The surface covered by the nanobody was a helical face with an adjoining loop, where exposed hydrophobic side chains lay beside several glutamates. It belonged to the target, a DNA-binding protein with a helix-turn-helix domain, known from metagenomes. All structures and binding effects described here were predicted by computer, and none was measured.

Target sequence: MTDEVKITRQRGGNHHPLSVRLFILEHLESVGEDYIASMHRAFKDALDRVALEKGRRRRYHKPRYHSFEVKVNMLAREGLVEFTGREEESDRHQFDNWPVKPLRRYYRLK

Starting nanobody sequence: QVQLVESGGGLVQAGGSLRLSCAASGSFLGVISIGWYRQAPGKQRELVAAIYYNGNIRYADSVKGRFTLSRDNAKNTVYLQMNSLKPEDTAVYYCNVRYSGEYWGQGTQVTVSS

Predicted complex (target, then binder):
């Protein structure tokens, strides 16, 4: 049995070749758990890899951390991902004189 | 545009083997994941096997050790080798590709008789 799925050309406002939502879900499925900054870095690296593989002269526009964080929070509100309860202090302060290190909060598929 | 053409399904006796193929009309470059899902009558569609953008491969527990996912990038084809088939493996098997969107084939029927 053979079938073809016809798809339209690129759409959406940001011209991204990768869905942030789908990436977060698939990434967590593949690695088990991760924290937002790590997932954001992985997504940006994946975008650069796609650009290179397609021979593009320009890199794709990358979402800022906050925009990416909003997507994770939306998936959590939808019940698709959850905070695991695991927290870690990051390896560095934002500034040397800052009194508190940022926390890494780990998420997984629910 | 990505078009997915599935093949290799059919009727087989328990203990037998089948090899499913999913050929893409375009490149698999930039995919988030490629894999196979299945759906038996009256049941939800479930993951069988997938390979992810980072190289990780995942199998459903019910098929571990019996099914093997592989890909041939030169042919833009992914394969599911199904060994030691059981009647419980009877389902429509769907190829799935995810990147900017999600794409499905139409499915190929696998029927395992006891």
């Amino acid at each position: 049995m053979t079938d073809e799925v016809k798809i339209t050309r690129q759409r959406g406002g940001n011209h991204h070749p990768l869905s942030v939502r789908l990436f977060i879900l698939e990434h967590l499925e593949s690695v088990g758990e991760d924290y937002i900054a790590s997932m954001h870095r992985a997504f940006k690296d994946a975008l650069d890899r796609v650009a290179l593989e397609k021979g593009r002269r320009r890199r794709y526009h990358k979402p800022r951390y906050h925009s990416f964080e909003v997507k994770v929070n939306m998936l959590a509100r939808e019940g698709l991902v959850e905070f695991t309860g695991r927290e870690e202090e990051s390896d560095r302060h934002q500034f040397d004189n800052w009194p508190v290190k940022p926390l890494r909060r780990y998420y997984r598929l629910k | 545009q990505v078009q997915l053409v599935e093949s290799g399904g059919g009727l087989v006796q328990a203990g037998g083997s089948l090899r499913l193929s999913c050929a893409a009309s375009g490149s698999f470059l930039g995919v988030i994941s490629i894999g196979w899902y299945r759906q038996a009558p009256g049941k939800q569609r479930e993951l069988v096997a997938a390979i992810y953008y980072n190289g990780n491969i995942r199998y459903a527990d019910s098929v571990k050790g019996r099914f093997t996912l592989s890909r041939d990038n030169a042919k833009n084809t992914v394969y599911l080798q199904m060994n030691s088939l059981k009647p419980e493996d009877t389902a429509v098997y769907y190829c799935n590709v995810r990147y900017s969107g999600e794409y499905w084939g139409q499915g190929t029927q696998v029927t395992v008789s006891s």

Numbering ran sequentially along each chain, without an antibody scheme. All three binding loops initially reached the target. In CDR1, binder I32 rested against target L18, L22, F23 and E26. CDR2 met the target helix from F23 to S30, and CDR3 made backbone hydrogen bonds with target P17 and S19, along with a salt bridge to E26.

The first design carried S100D in CDR3, and its predicted effect was strongly positive. The serine had shared a backbone hydrogen bond with target P17, whereas the aspartate only grazed P17 and S19. Those contacts did not explain the gain, which may have been connected with an accompanying shift in the nanobody's pose. This design became the running best.

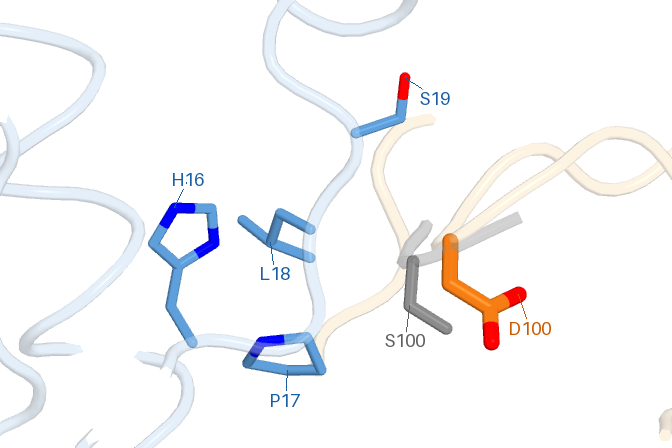
S100D beside target H16, P17, L18 and S19, with the old side chain in gray, the new one in orange and target residues in blue. Here and below, any dashes link polar atoms that lie close in one sampled model; the discussion ignores those that don't recur across predictions.

Adding V31A in CDR1 had a positive predicted effect. Neither valine nor alanine made lasting contact with the target, and binder R58 lost a hydrogen bond to the backbone of target E29, so the interface offered no clear reason for the improvement. V31A joined S100D in the running best.

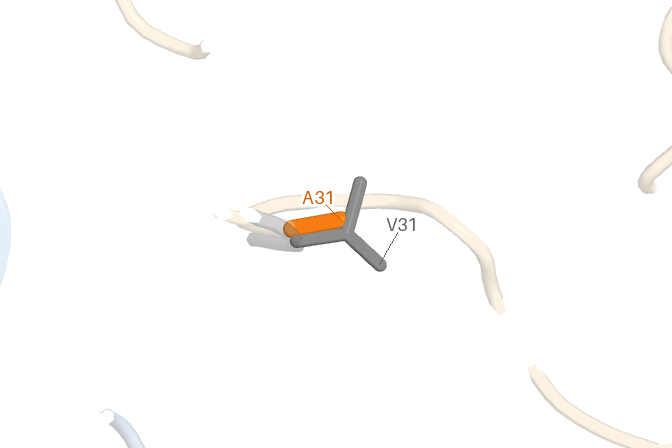
V31A, with no target residue near enough to be drawn.

For E102Y in CDR3, the predicted effect was strongly negative. Like the glutamate, the tyrosine lay against target L22, and it added a hydrogen bond to target E26. Binder Y52 also gained a bond to target E29, but binder S33 stopped packing against E26. The larger ring may have disturbed the fit around that glutamate, and the mutation was dropped despite its extra bonds.

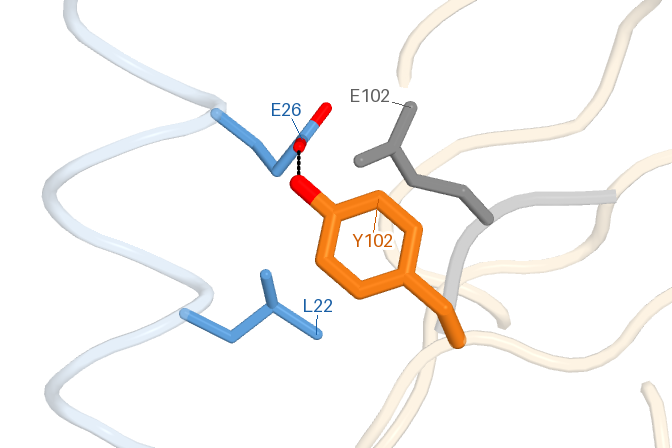
E102Y with target L22 and E26.

The next design combined L29A+I57T+R98K+Y99M, with a positive predicted effect. Binder A29 still touched target E53, position 57 remained without steady contact, and K98 preserved the arginine's packing against target L22 and salt bridge to E26. M99 gave up the tyrosine's contacts with target P17, L18 and K54 but kept the backbone bond to S19, which needs no particular side chain. Binder R58 regained its bond to the target E29 backbone, and D100 settled against target P17. No single mutation could be credited, and all four entered the running best.

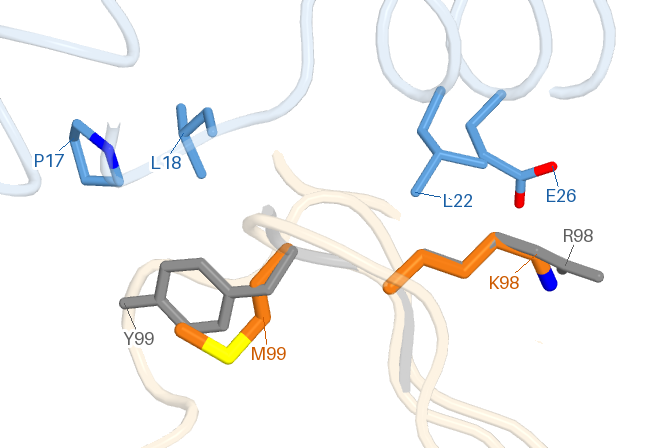
Y99M and R98K near target P17, L18, L22 and E26, with the old binder superimposed on the new pose.

Y53L+R58K+K98R+Y103D had a large negative predicted effect. In CDR2, Y53 had leaned on target F23 and H27 and hydrogen-bonded to H27; leucine, lacking both ring and hydroxyl, touched target A46 instead. The exchanges at binder positions 58 and 98 retained their salt bridges, and position 103 had no steady contact. Losing the tyrosine was therefore the likeliest cause, although this design did not isolate it.

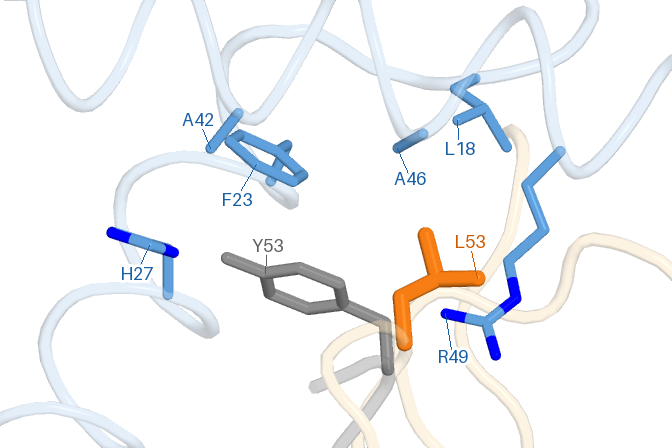
Y53L among target F23, H27, A42, A46 and R49.

With Y52N+Y53F+R58G+Y103R, the predicted effect was again strongly negative. In the running best, binder Y52 had covered target E26, E29 and S30, Y53 had bonded to target H27, and R58 had paired with target E29. The variant could not be placed reliably, so its contacts were unknown. Removing a ring, a hydroxyl and a charge together plausibly left CDR2 too little to hold on with.

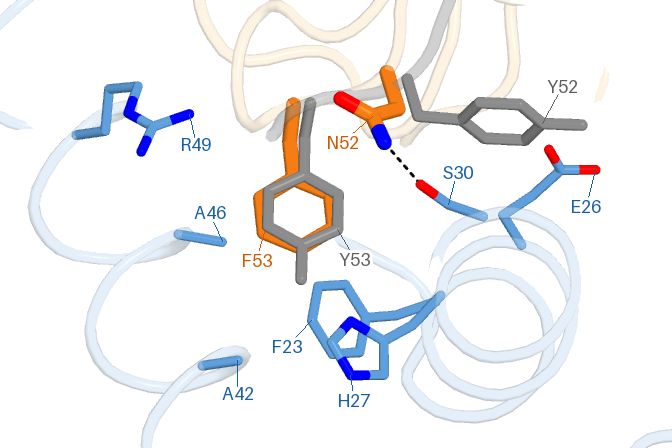
Y53F and Y52N near target F23, E26, H27 and S30.

The single CDR1 mutation S33P produced a large negative predicted effect. Serine had sat against target E26 and hydrogen-bonded to it, while the proline variant yielded no trustworthy pose. Proline has neither a hydroxyl nor a backbone NH to donate a bond, and it restricts the backbone, so it may have cost both the contact and the local shape.

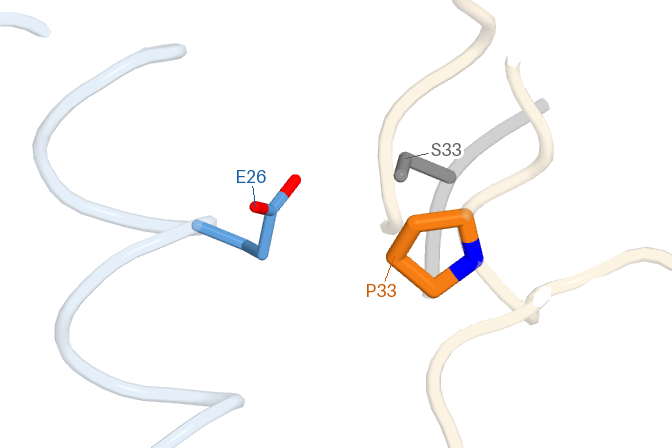
S33P next to target E26.

G30S+Y52R+N56F+Y103F was strongly negative in its predicted effect. Binder position 30 traded its backbone bond to target E53 for packing against V50, and F56 lost the asparagine's bond to the target S30 backbone. Position 103 still made no steady contact. R52 formed salt bridges with target E26 and E29, but that apparently good charge match was not enough to carry the combination.

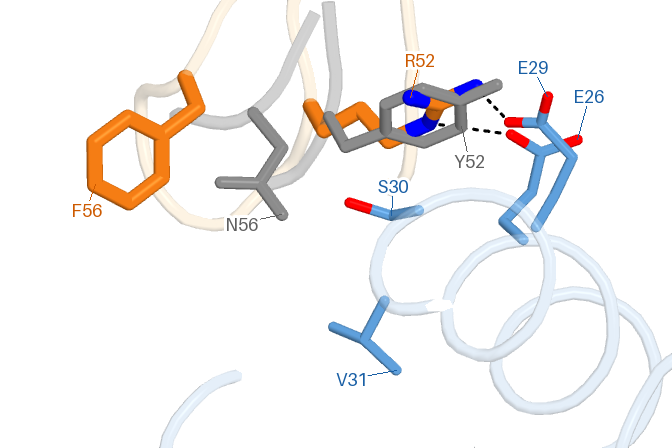
Y52R and N56F with target E26, E29, S30 and V31.

Next came S33T+R58M+D100N+G101P, whose predicted effect was also strongly negative. Threonine kept the hydrogen bond to target E26, while M58 touched target E29 without a salt bridge. In CDR3, N100 bonded to the backbone of target H16 instead of P17, P101 lost a faint contact with target L22, and M99 lost its backbone bond to target S19. Proline may have bent CDR3 away from its partners. New contacts from binder A29 to target K54 and binder Y52 to target E29 did not compensate.

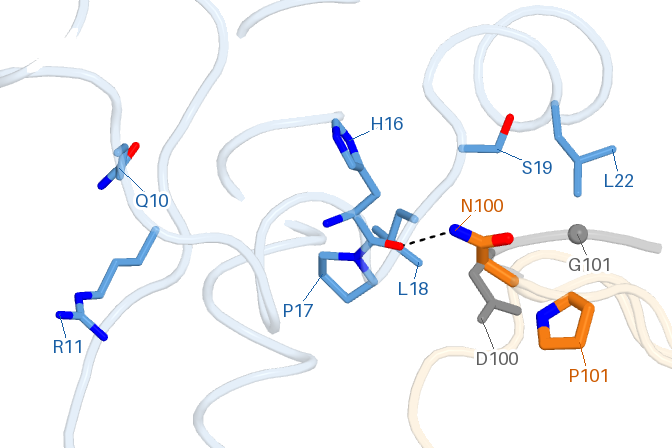
D100N and G101P beside target H16, P17, L18, S19 and L22.

The predicted effect of F28I+I34V+M99L+G101E was neutral, leaving the running best unchanged. Binder positions 28 and 34 had no steady target contact before or after. L99 maintained the backbone bond to target S19, and E101, like glycine, merely brushed target L22. Binder R58 lost its bond to the target E29 backbone, with no evident net cost.

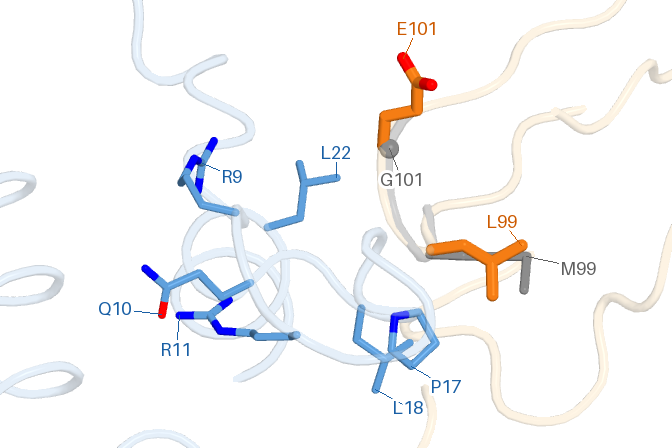
M99L and G101E near target R9, Q10, R11, P17, L18 and L22.

Y52F+Y53W+N56T+D100N gave a negative predicted effect. F52 and N100 preserved their predecessors' contacts. The bulkier W53 kept target F23 but left H27, reaching toward A42, D45 and A46 and bonding through its backbone to R49. T56 lost the bond to target S30, and binder R71 came close to the similarly charged target R49. Either the lost bonds or that repulsion could have contributed.

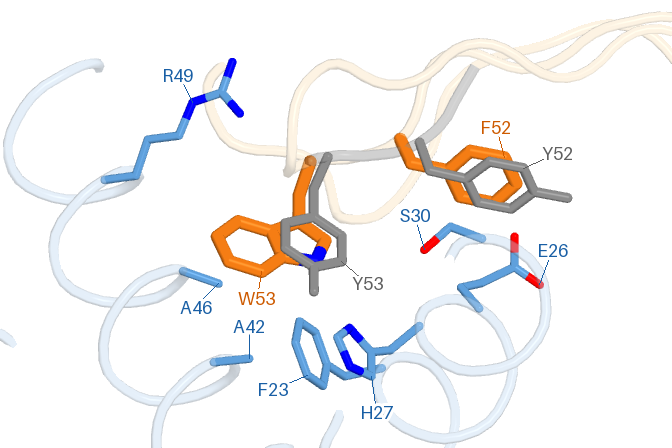
Y53W and Y52F among target F23, E26, H27, S30, A42, A46 and R49.

On its own, R58L in CDR2 had an essentially neutral predicted effect and was not retained. Leucine still lay against target E29 but could form neither the arginine's salt bridge nor its hydrogen bond. Those interactions seemed dispensable, as can happen when water competes for charged groups. This also suggested that losing R58 was not the main problem in the earlier combinations.

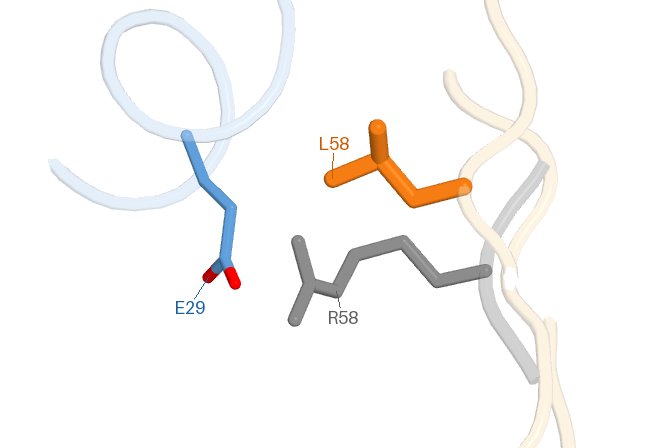
R58L beside target E29.

G101Y in CDR3 was likewise neutral in the prediction, and the running best kept its glycine. Despite its size, tyrosine only skimmed target L22, as glycine had. The position appeared to have room for a large side chain but little for it to grip.

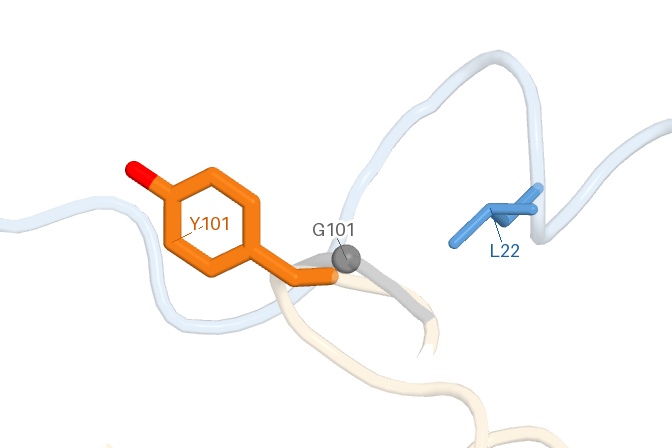
G101Y near target L22, with the old binder superimposed on the new pose.

For I32R in CDR1, the predicted effect was large and negative. Isoleucine had nestled among target L18, L22, F23 and E26, and with arginine no dependable pose emerged. Although E26 offered an opposite charge, the patch was mostly hydrophobic, and burying a long, charged side chain there was probably costly.

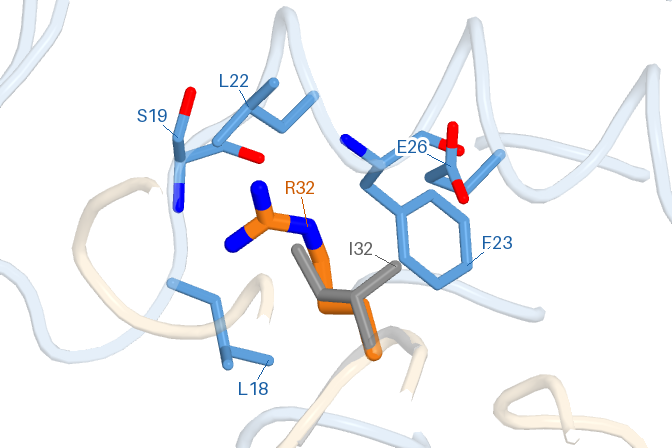
I32R among target L18, S19, L22, F23 and E26, with the variant superimposed on the earlier design's pose.

Y53P in CDR2 had a strongly negative predicted effect. Proline lost the tyrosine's contacts with target F23 and H27 and only just reached R49. Binder N56 and R58 also lost their bonds to the target backbone at S30 and E29, suggesting that the mutation had disturbed the rest of the loop as well as removing the ring.

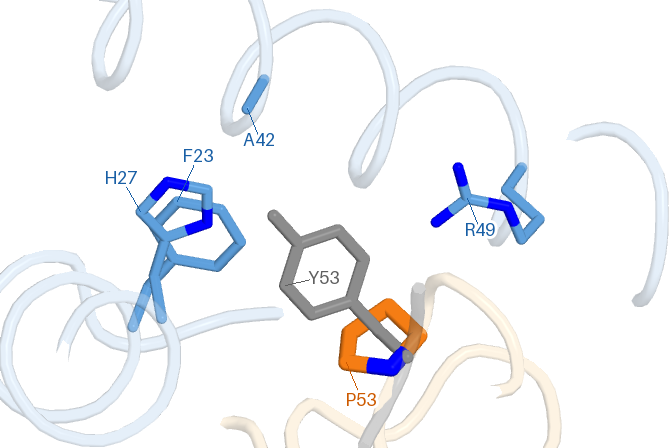
Y53P with target F23, H27, A42 and R49.

The reversion D100S was neutral in its predicted effect, so aspartate stayed. Serine made the same backbone bond and packing contact with target P17. The large early gain from S100D thus did not reflect a lasting need for aspartate; perhaps the mutations adopted since then supported the pose without it.

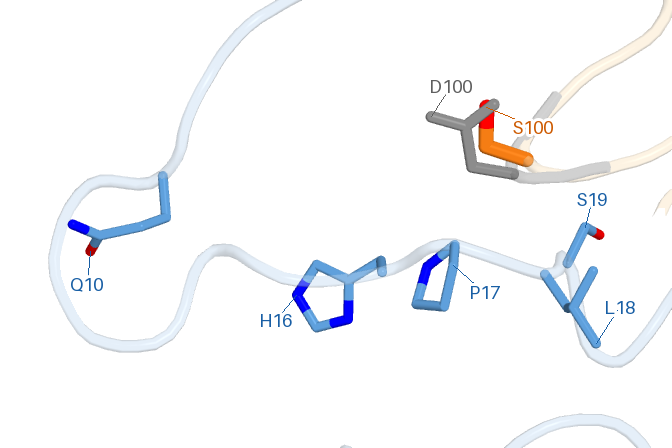
D100S beside target Q10, H16, P17, L18 and S19.

With N54L in CDR2, the predicted effect was negative. Asparagine had hydrogen-bonded to target S30, whereas leucine made only glancing contact with target S30 and V31. Binder N56 picked up a bond to S30, but this apparently did not replace the polar contact at position 54.

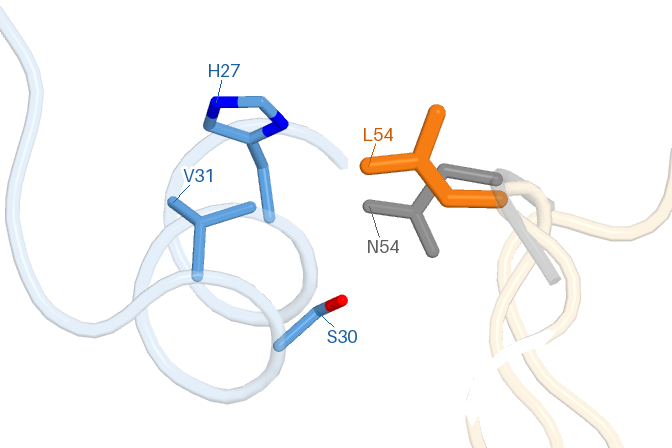
N54L near target H27, S30 and V31.

G30L+Y52W+Y53R+Y103W brought a strongly negative predicted effect. It replaced the glycine whose backbone had bonded to target E53 and both tyrosines that had covered the target helix, along with the noncontacting Y103. The resulting pose was too uncertain to reveal new contacts or to single out a cause.

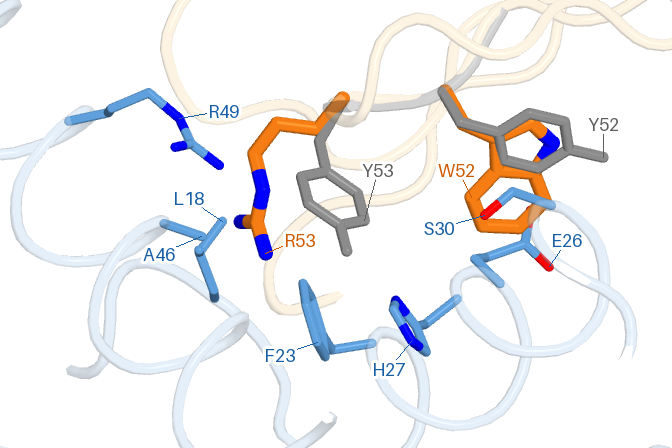
Y52W and Y53R near target F23, E26, H27 and S30, with the variant superimposed on the earlier design's pose.

The best design overall carried L29A+V31A+I57T+R98K+Y99M+S100D. Relative to the start, its predicted effect was strongly positive, and its interface was modelled with confidence.

Final nanobody sequence: QVQLVESGGGLVQAGGSLRLSCAASGSFAGAISIGWYRQAPGKQRELVAAIYYNGNTRYADSVKGRFTLSRDNAKNTVYLQMNSLKPEDTAVYYCNVKMDGEYWGQGTQVTVSS

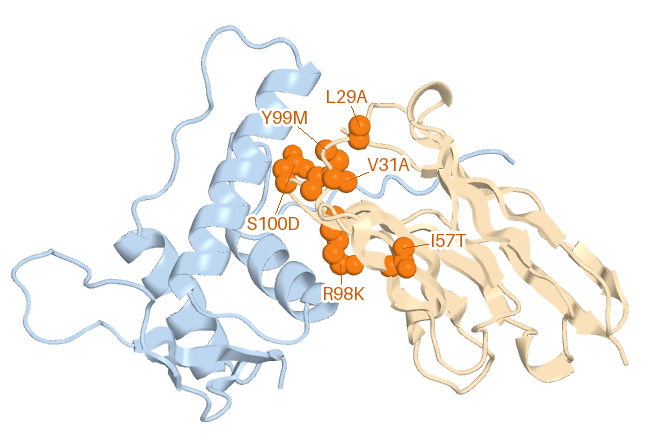
The whole final complex, with the target in pale blue, the binder in pale orange and side chains that differ from the start as orange spheres.

Taken together, the predictions favored a hydrophobic center bordered by polar partners. Binder I32 fitted the patch at target L18, L22 and F23, while a small hydroxyl-bearing residue at 33 and a positive charge at 98 met target E26. In CDR2, the favored arrangement had tyrosine at 53 against target F23 and H27, and asparagine at 54 bonded to target S30. An aromatic ring at binder position 52, asparagine at 56 and glycine at 30 also belonged to it, though these were changed only in combinations. CDR3 held target P17 and S19 largely through its backbone, and binder positions 58, 99, 100 and 101 each tolerated some change of side chain.

The predictions disfavored arginine at binder position 32, proline at 33 or 53, leucine at 54 and tyrosine at 102. They favored keeping the close fit around target F23, E26 and H27, together with the backbone pairing along the target loop, over simply adding hydrogen bonds or salt bridges.